# Refining a nanobody against a SnoaL-like domain-containing protein

The target is a SnoaL-like domain-containing protein.

Target sequence: MQQFRQAVEANDHDAMAATLAEDVVFSSPVAFKPYRGKELTAAILRAVTRVFEDLRYVKTVEDIGGRDHVLFFETRIDDVTVHGCDILHLNSDGLIDNFTVMVRPLSAAQALSKAMATEFAAEMGSMASEEKQDKQ

Starting nanobody, numbered sequentially rather than by an antibody scheme: QVQLVESGGGLVQAGGSLRLSCAASGFFPDGLFEYWYRQAPGKEREWVAAILVEFDVIEYADSVKGRFTISRDNAKNTVYLQMNSLKPEDTAVYYCYVLWDSSYWGQGTQVTVSA

This is the structural model for those sequences.
């Protein structure tokens, strides 16, 4: 999935969102329940780009049919090293309709949980404020 | 079918205390991000406190650290915000927010802090 990887490496939030299907299902490494929808998933991705520092993709695995991709990354949250992967399934339009993230070790998941709690909150505050303005 | 009902708002003098409650129905405590937000007139809605039970994550906005405490009673499926040493700038509508399988907002409760 070169478009998604390129968007992440460029820190291009609009390009990242453009790779998502409207009905994408996102599975977070820190929450049991998957989330549904492009708007919520894009908000999560915007928040995580502010959390991850010095992100590098280090390995990519693709199935023979080219529908499933695993992008392995290494990154950092302050002084905590994070190893993880993005597991992406593409629909017939080439858009991501299933997006699962896993991270290791436990300290990385804990650091991510803490950092995302505040960064996602900021995204949701902004989205809630914009929605209210649009409905006036 | 998650419903969030806030309570505990009101008028209080500066230096006083209030405890807000957010009672939730129809959802489980696992995998939840639970927040208190506030919105003053003409301002953007801003988060003030966060709790993620599974990872013992509790976070506060800098403006309320040391004064506000978020907590959860799992048996009652209720999140609290204890607000101490209240200041006039804490005046706002306070909202409960839960992220579980989607976003859930409460209707808000007014907190007014008089000088």

All structures here are computational predictions, and every outcome is calculated from the modelled interface rather than measured.

## CDR3 and CDR2 along the target's helices

The first candidate carries S103Y in CDR3, where the serine only grazes target L40 and M124. The calculation strongly disfavors it. No reliable binding pose emerges, so the idea that tyrosine is too bulky here remains a guess. The starting design stays as the template, the best design so far, on which each candidate is built.

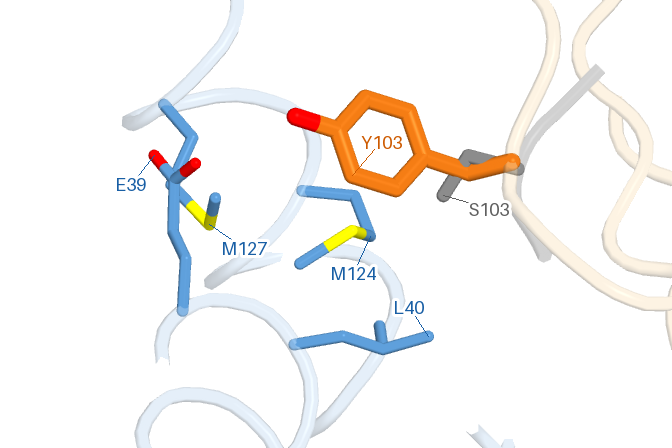
Binder S103Y, with the old side chain in gray, the new one in orange, and target E39, L40, M124 and M127 in blue. In every panel, a dashed line is a polar contact in that particular model; the text counts only contacts that most of the models share.

Next, A50E in CDR2 is paired with Y97I in CDR3. A50 has no consistent target partner, while Y97 lies against target F120 and M124. The modelled interaction gets much weaker. The nanobody cannot be placed with confidence, and the effects of the new charge and the lost ring cannot be separated.

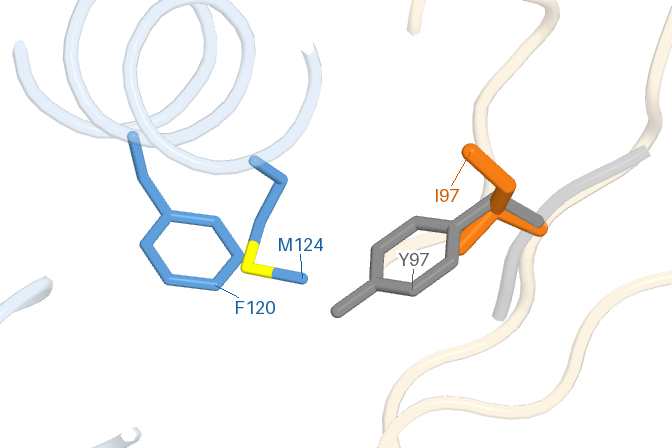
Binder Y97I, superimposed on the template's pose, with target F120 and M124.

V57F enlarges a CDR2 valine that rests on target K114. This candidate is heavily disfavored and yields no trustworthy complex. One possible reading is that a site suited to valine has trouble accommodating a phenyl ring.

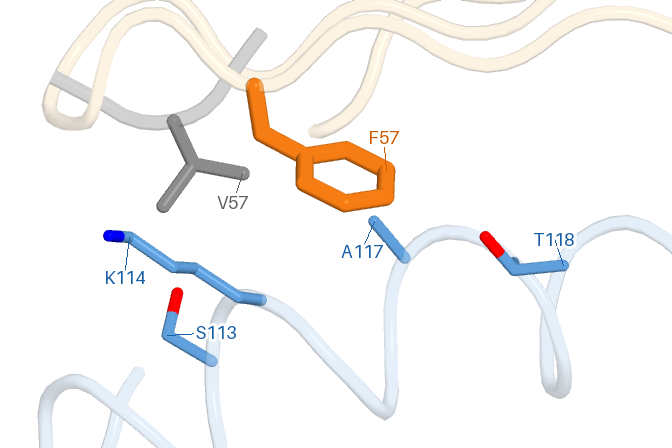
Binder V57F with target S113, K114, A117 and T118.

E59P and L99M come together. In CDR2, E59 forms a salt bridge with target K114 and touches T118; in CDR3, L99 sits against target Y35, L40 and F120. The calculation disfavors the pair by a wide margin, and the pose is uncertain. Proline can neither keep the salt bridge nor donate a backbone hydrogen bond, which makes it a plausible cause, though the methionine may contribute.

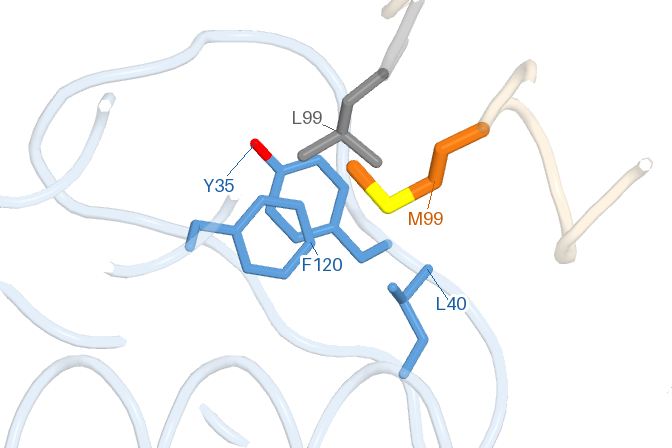
Binder L99M with target Y35, L40 and F120.

Another candidate combines L32N, at a CDR1 leucine with no lasting target contact, and Y97L, at the tyrosine on target F120 and M124. The modelled interaction gets stronger, and both substitutions enter the template. N32 brushes target K33, L97 keeps only target M124, and binder L99 loses target L40. These contacts do not explain the gain, and neither substitution can yet be credited.

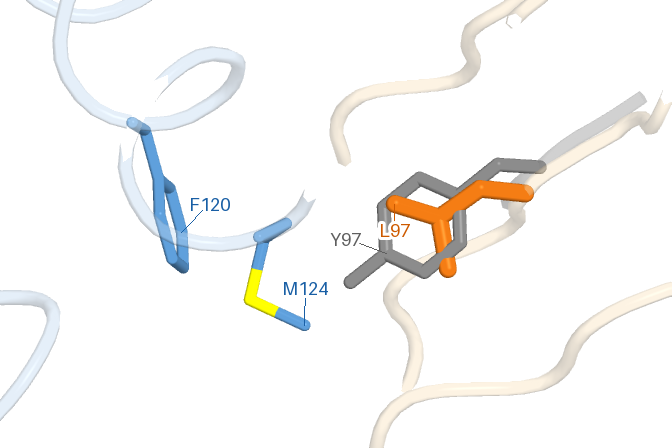
Binder Y97L with target F120 and M124.

V57G removes the valine side chain, which in this template meets both S113 and K114 of the target. The result is a weaker modelled interaction. Glycine makes no persistent contact, suggesting that the valine's modest packing against this helix is useful.

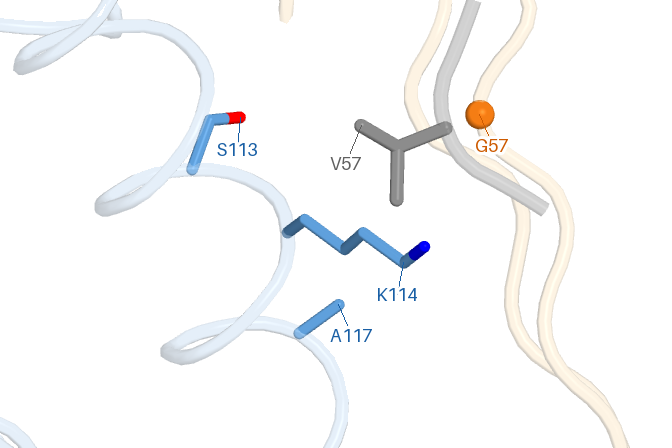
Binder V57G with target S113, K114 and A117.

In CDR3, L97Y restores tyrosine where leucine touches target M124, and W100Y replaces a tryptophan lying on target K33. The modelled interaction is essentially unchanged, so the template is kept. Y100 still meets that lysine, Y97 regains target F120, binder Y35 also reaches F120, and binder L99 recovers target L40. Extra contacts need not bring an advantage. Unless opposing effects cancel, both positions seem to accept either residue, which hints that L32N drove the earlier gain.

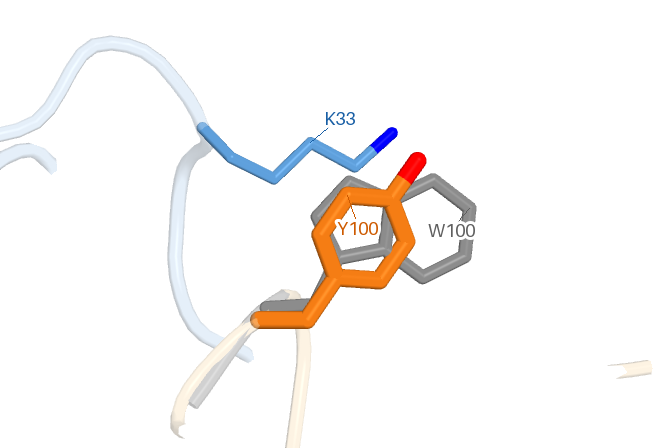
Binder W100Y beside target K33.

F55V with V57Y moves the aromatic ring along CDR2. In the template, F55 spans target V30 and S113, and V57 contacts target S113 and K114. The calculation disfavors the exchange. V55 only skims target S113 and Y57 keeps target K114 alone, while binder E59 loses its salt bridge to that lysine and binder Y37 leaves target M124. Valine is probably too short at 55, and the ring at 57 may disturb the neighboring charge pair.

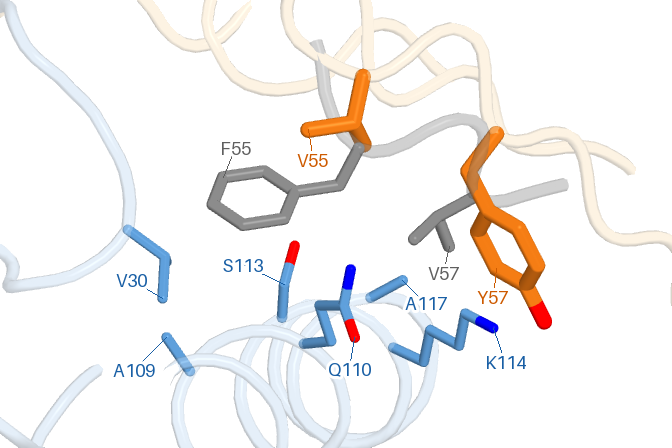
Binder F55V and V57Y with target V30, A109, Q110, S113, K114 and A117.

A50P and L97R alter an alanine in marginal contact with target A117 and the leucine on target M124. The modelled interaction becomes far weaker, with no dependable pose to inspect. Proline could distort the binder's strand, and arginine would bring charge to a nonpolar patch; either might be enough.

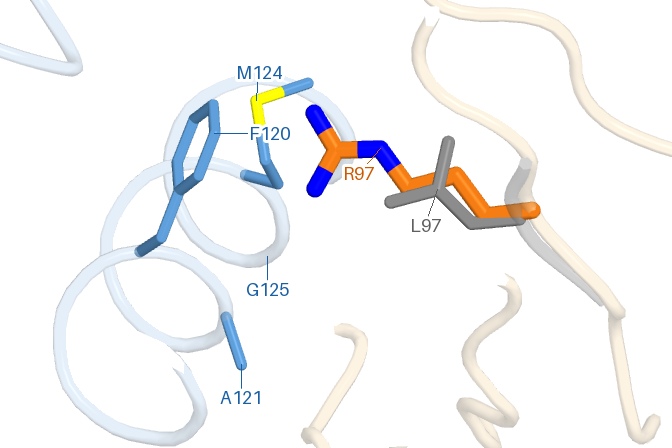
Binder L97R, superimposed on the template's pose, with target F120, A121, M124 and G125.

## CDR1 and CDR2 around target V30 and S113

G31F adds a ring to a CDR1 glycine that lightly touches target V30, A31 and F32, while F55Y adds a hydroxyl to the ring on target V30 and S113. The combination is strongly disfavored. F31 finds no stable partner, and Y55 retains just a glancing contact with target V30. Binder N32 gains contacts with target A31 and K33, including a hydrogen bond to the latter's backbone, but binder Y35 stops packing against target A117. CDR1 may rearrange without its glycine, or the hydroxyl may fit poorly.

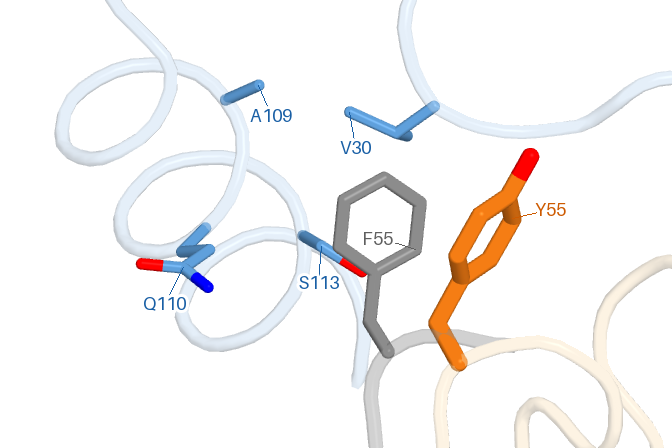
Binder F55Y with target V30, A109, Q110 and S113.

F33Y also adds a hydroxyl, here to a CDR1 ring that began on target V30 but in the current template lies across target M116, A117 and F120. The calculation favors it, and it is carried forward. Y33 keeps all three partners, touches target S113 and hydrogen-bonds to its backbone. Elsewhere, binder N32 gains packing and a hydrogen bond with target Y35, and binder Y37 loses target M124. The likely benefit is a polar anchor added without giving up the ring's hydrophobic seat.

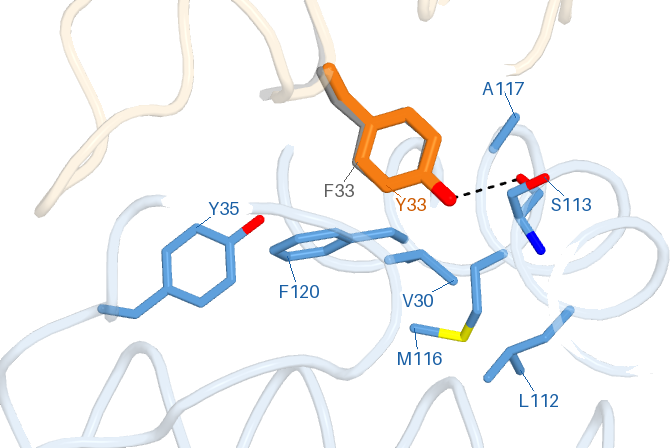
Binder F33Y with target V30, Y35, L112, S113, M116, A117 and F120.

V57H puts an imidazole in place of the valine on target S113 and K114. The modelled interaction weakens. Histidine holds only the lysine, and the salt bridge from binder E59 disappears, as it did in the candidate containing V57Y. Packing is also lost between binder Y33 and target S113, and between binder F55 and target A109. With glycine and three different rings all appearing in disfavored candidates, position 57 seems to need a compact side chain that still reaches the helix.

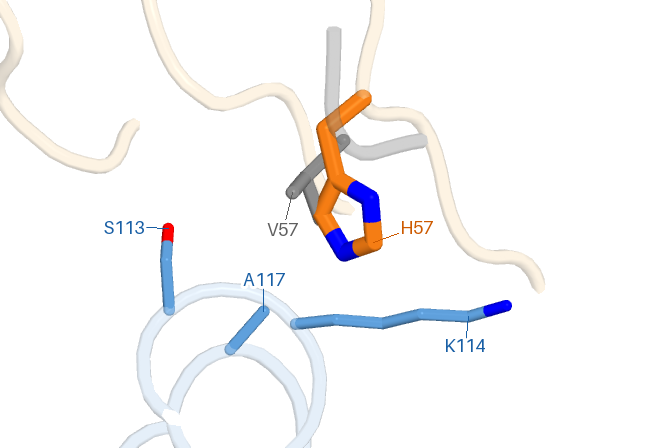
Binder V57H with target S113, K114 and A117.

## The target loop from V30 to R36

F55W and W100Y exchange aromatics at two sites. F55 now contacts target V30, A109, Q110 and S113, and W100 rests on target K33. The modelled interaction strengthens, making this the new template. W55 keeps those partners, donates a hydrogen bond to the backbone of target V30, and bonds to target Q110 through its own backbone. Y100 stays on the lysine.

Binder D30 also gains a main-chain hydrogen bond with target F32, and binder E44 bonds to target S129, although binder N32 releases target Y35 and binder Y33 loses its packing on target S113. Since W100Y was part of a neutral pair earlier, F55W is the likelier source of the gain, its indole offering both a broad face and an NH donor. It is never tested alone, however.

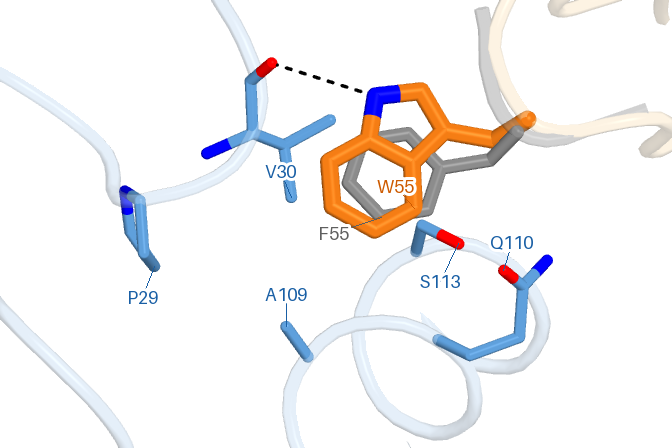
Binder F55W with target P29, V30, A109, Q110 and S113.

G31W and Y33V both fall in CDR1. The glycine grazes target V30 and A31, while the tyrosine bonds to the target's S113 backbone and covers M116, A117 and F120. A much weaker modelled interaction follows. W31 makes no regular contact, and V33 scarcely reaches target Y35. Binder D30 leaves target F32 and binder W55 loses its bond to target Q110, while binder N32 engages target A31 and K33, as it did with G31F. That recurring shift suggests that bulk at 31 reshapes the loop, probably compounding the loss of the tyrosine.

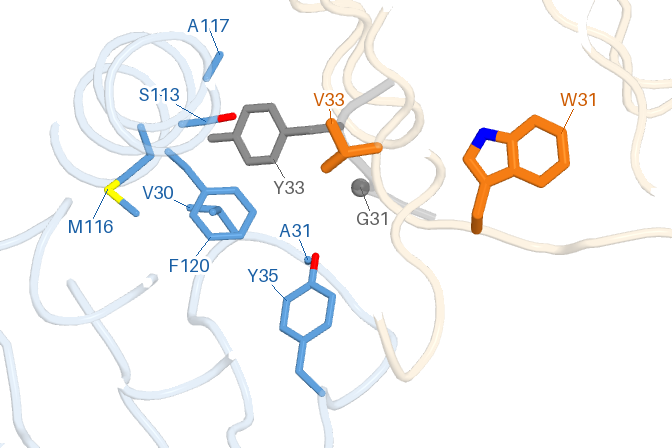
Binder G31W and Y33V with target V30, A31, Y35, S113, M116, A117 and F120.

Y33F removes the hydroxyl bonded to target S113, and Y100D replaces the ring on target K33 with a carboxylate. The calculation strongly disfavors this candidate. F33 keeps the hydrophobic contacts without the hydrogen bond, and D100 forms a salt bridge with the lysine. Binder D30 parts from target F32, and the bond to target S129 passes from binder E44 to the backbone of binder R45. The new charge pair evidently does not offset the losses. An aromatic face may suit this lysine's aliphatic stem better, but undoing F33Y probably accounts for part of the drop.

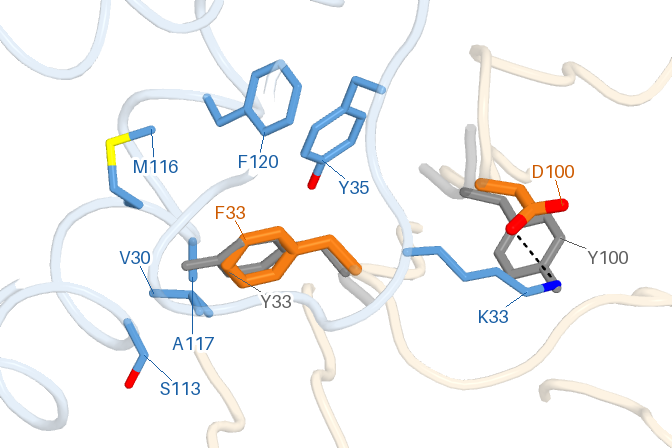
Binder Y33F and Y100D with target V30, K33, Y35, S113, M116, A117 and F120.

W55G is combined with D101T. The tryptophan links target V30 to the helix bearing A109, Q110 and S113, while D101 in CDR3 touches target K33 and shares a main-chain hydrogen bond with target R36. The modelled interaction gets weaker. T101 preserves both contacts, whereas G55 has no steady partner. Binder N32 picks up hydrogen bonds to target K33 and Y35, but binder D30 and E44 lose theirs to target F32 and S129. The missing indole is the more probable cause.

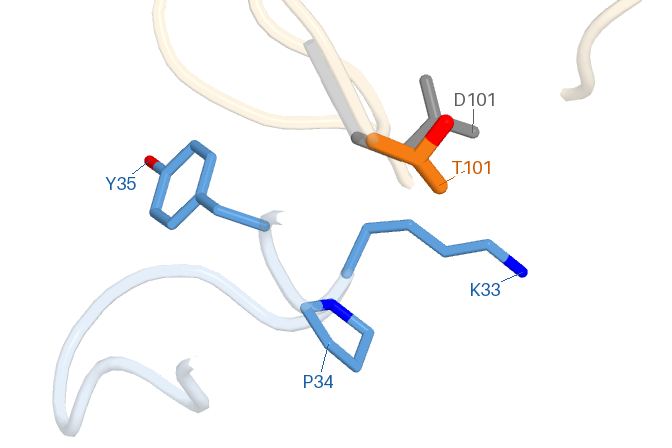
Binder D101T with target K33, P34 and Y35.

## The interface as a whole

The best design carries L32N, F33Y, F55W, Y97L and W100Y. Its modelled interaction is far stronger than that of the starting nanobody, and its interface is predicted with confidence.

Final sequence: QVQLVESGGGLVQAGGSLRLSCAASGFFPDGNYEYWYRQAPGKEREWVAAILVEWDVIEYADSVKGRFTISRDNAKNTVYLQMNSLKPEDTAVYYCLVLYDSSYWGQGTQVTVSA

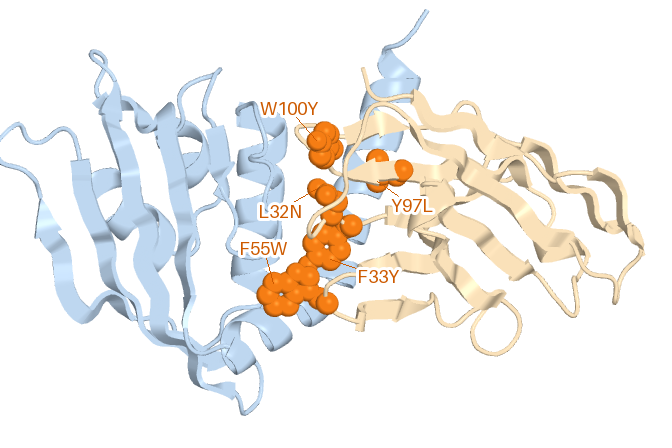
The whole final complex, with the target in pale blue, the binder in pale orange, and side chains that differ from the start as orange spheres.

Against this target, the predictions favor aromatic side chains that both pack and hydrogen-bond to the target's backbone. Binder Y33, the best-isolated case, covers target M116, A117 and F120 while bonding to S113. Binder W55 does similar work at target V30, as do the unvaried binder Y35 and Y37 at target A117 and A121. Framework residues W47, W105 and E44, also untested, extend the contact over target T118, A121, A128 and S129.

Around these anchors, the favored binders keep a compact valine at 57 and a glutamate at 59 paired with target K114. They have leucine or tyrosine at 97 and leucine at 99 for the target's F120 and M124 patch, an aromatic at 100 against target K33, and glycine followed by asparagine at 31 and 32.

The predictions argue against rings or glycine at binder position 57 and tyrosine at 103. With less certainty, because the substitutions came in pairs, they also disfavor bulk at 31, small residues at 33 or 55, tyrosine at 55, proline at 50 or 59, and new charges at 50, 97 or 100, even where a salt bridge results.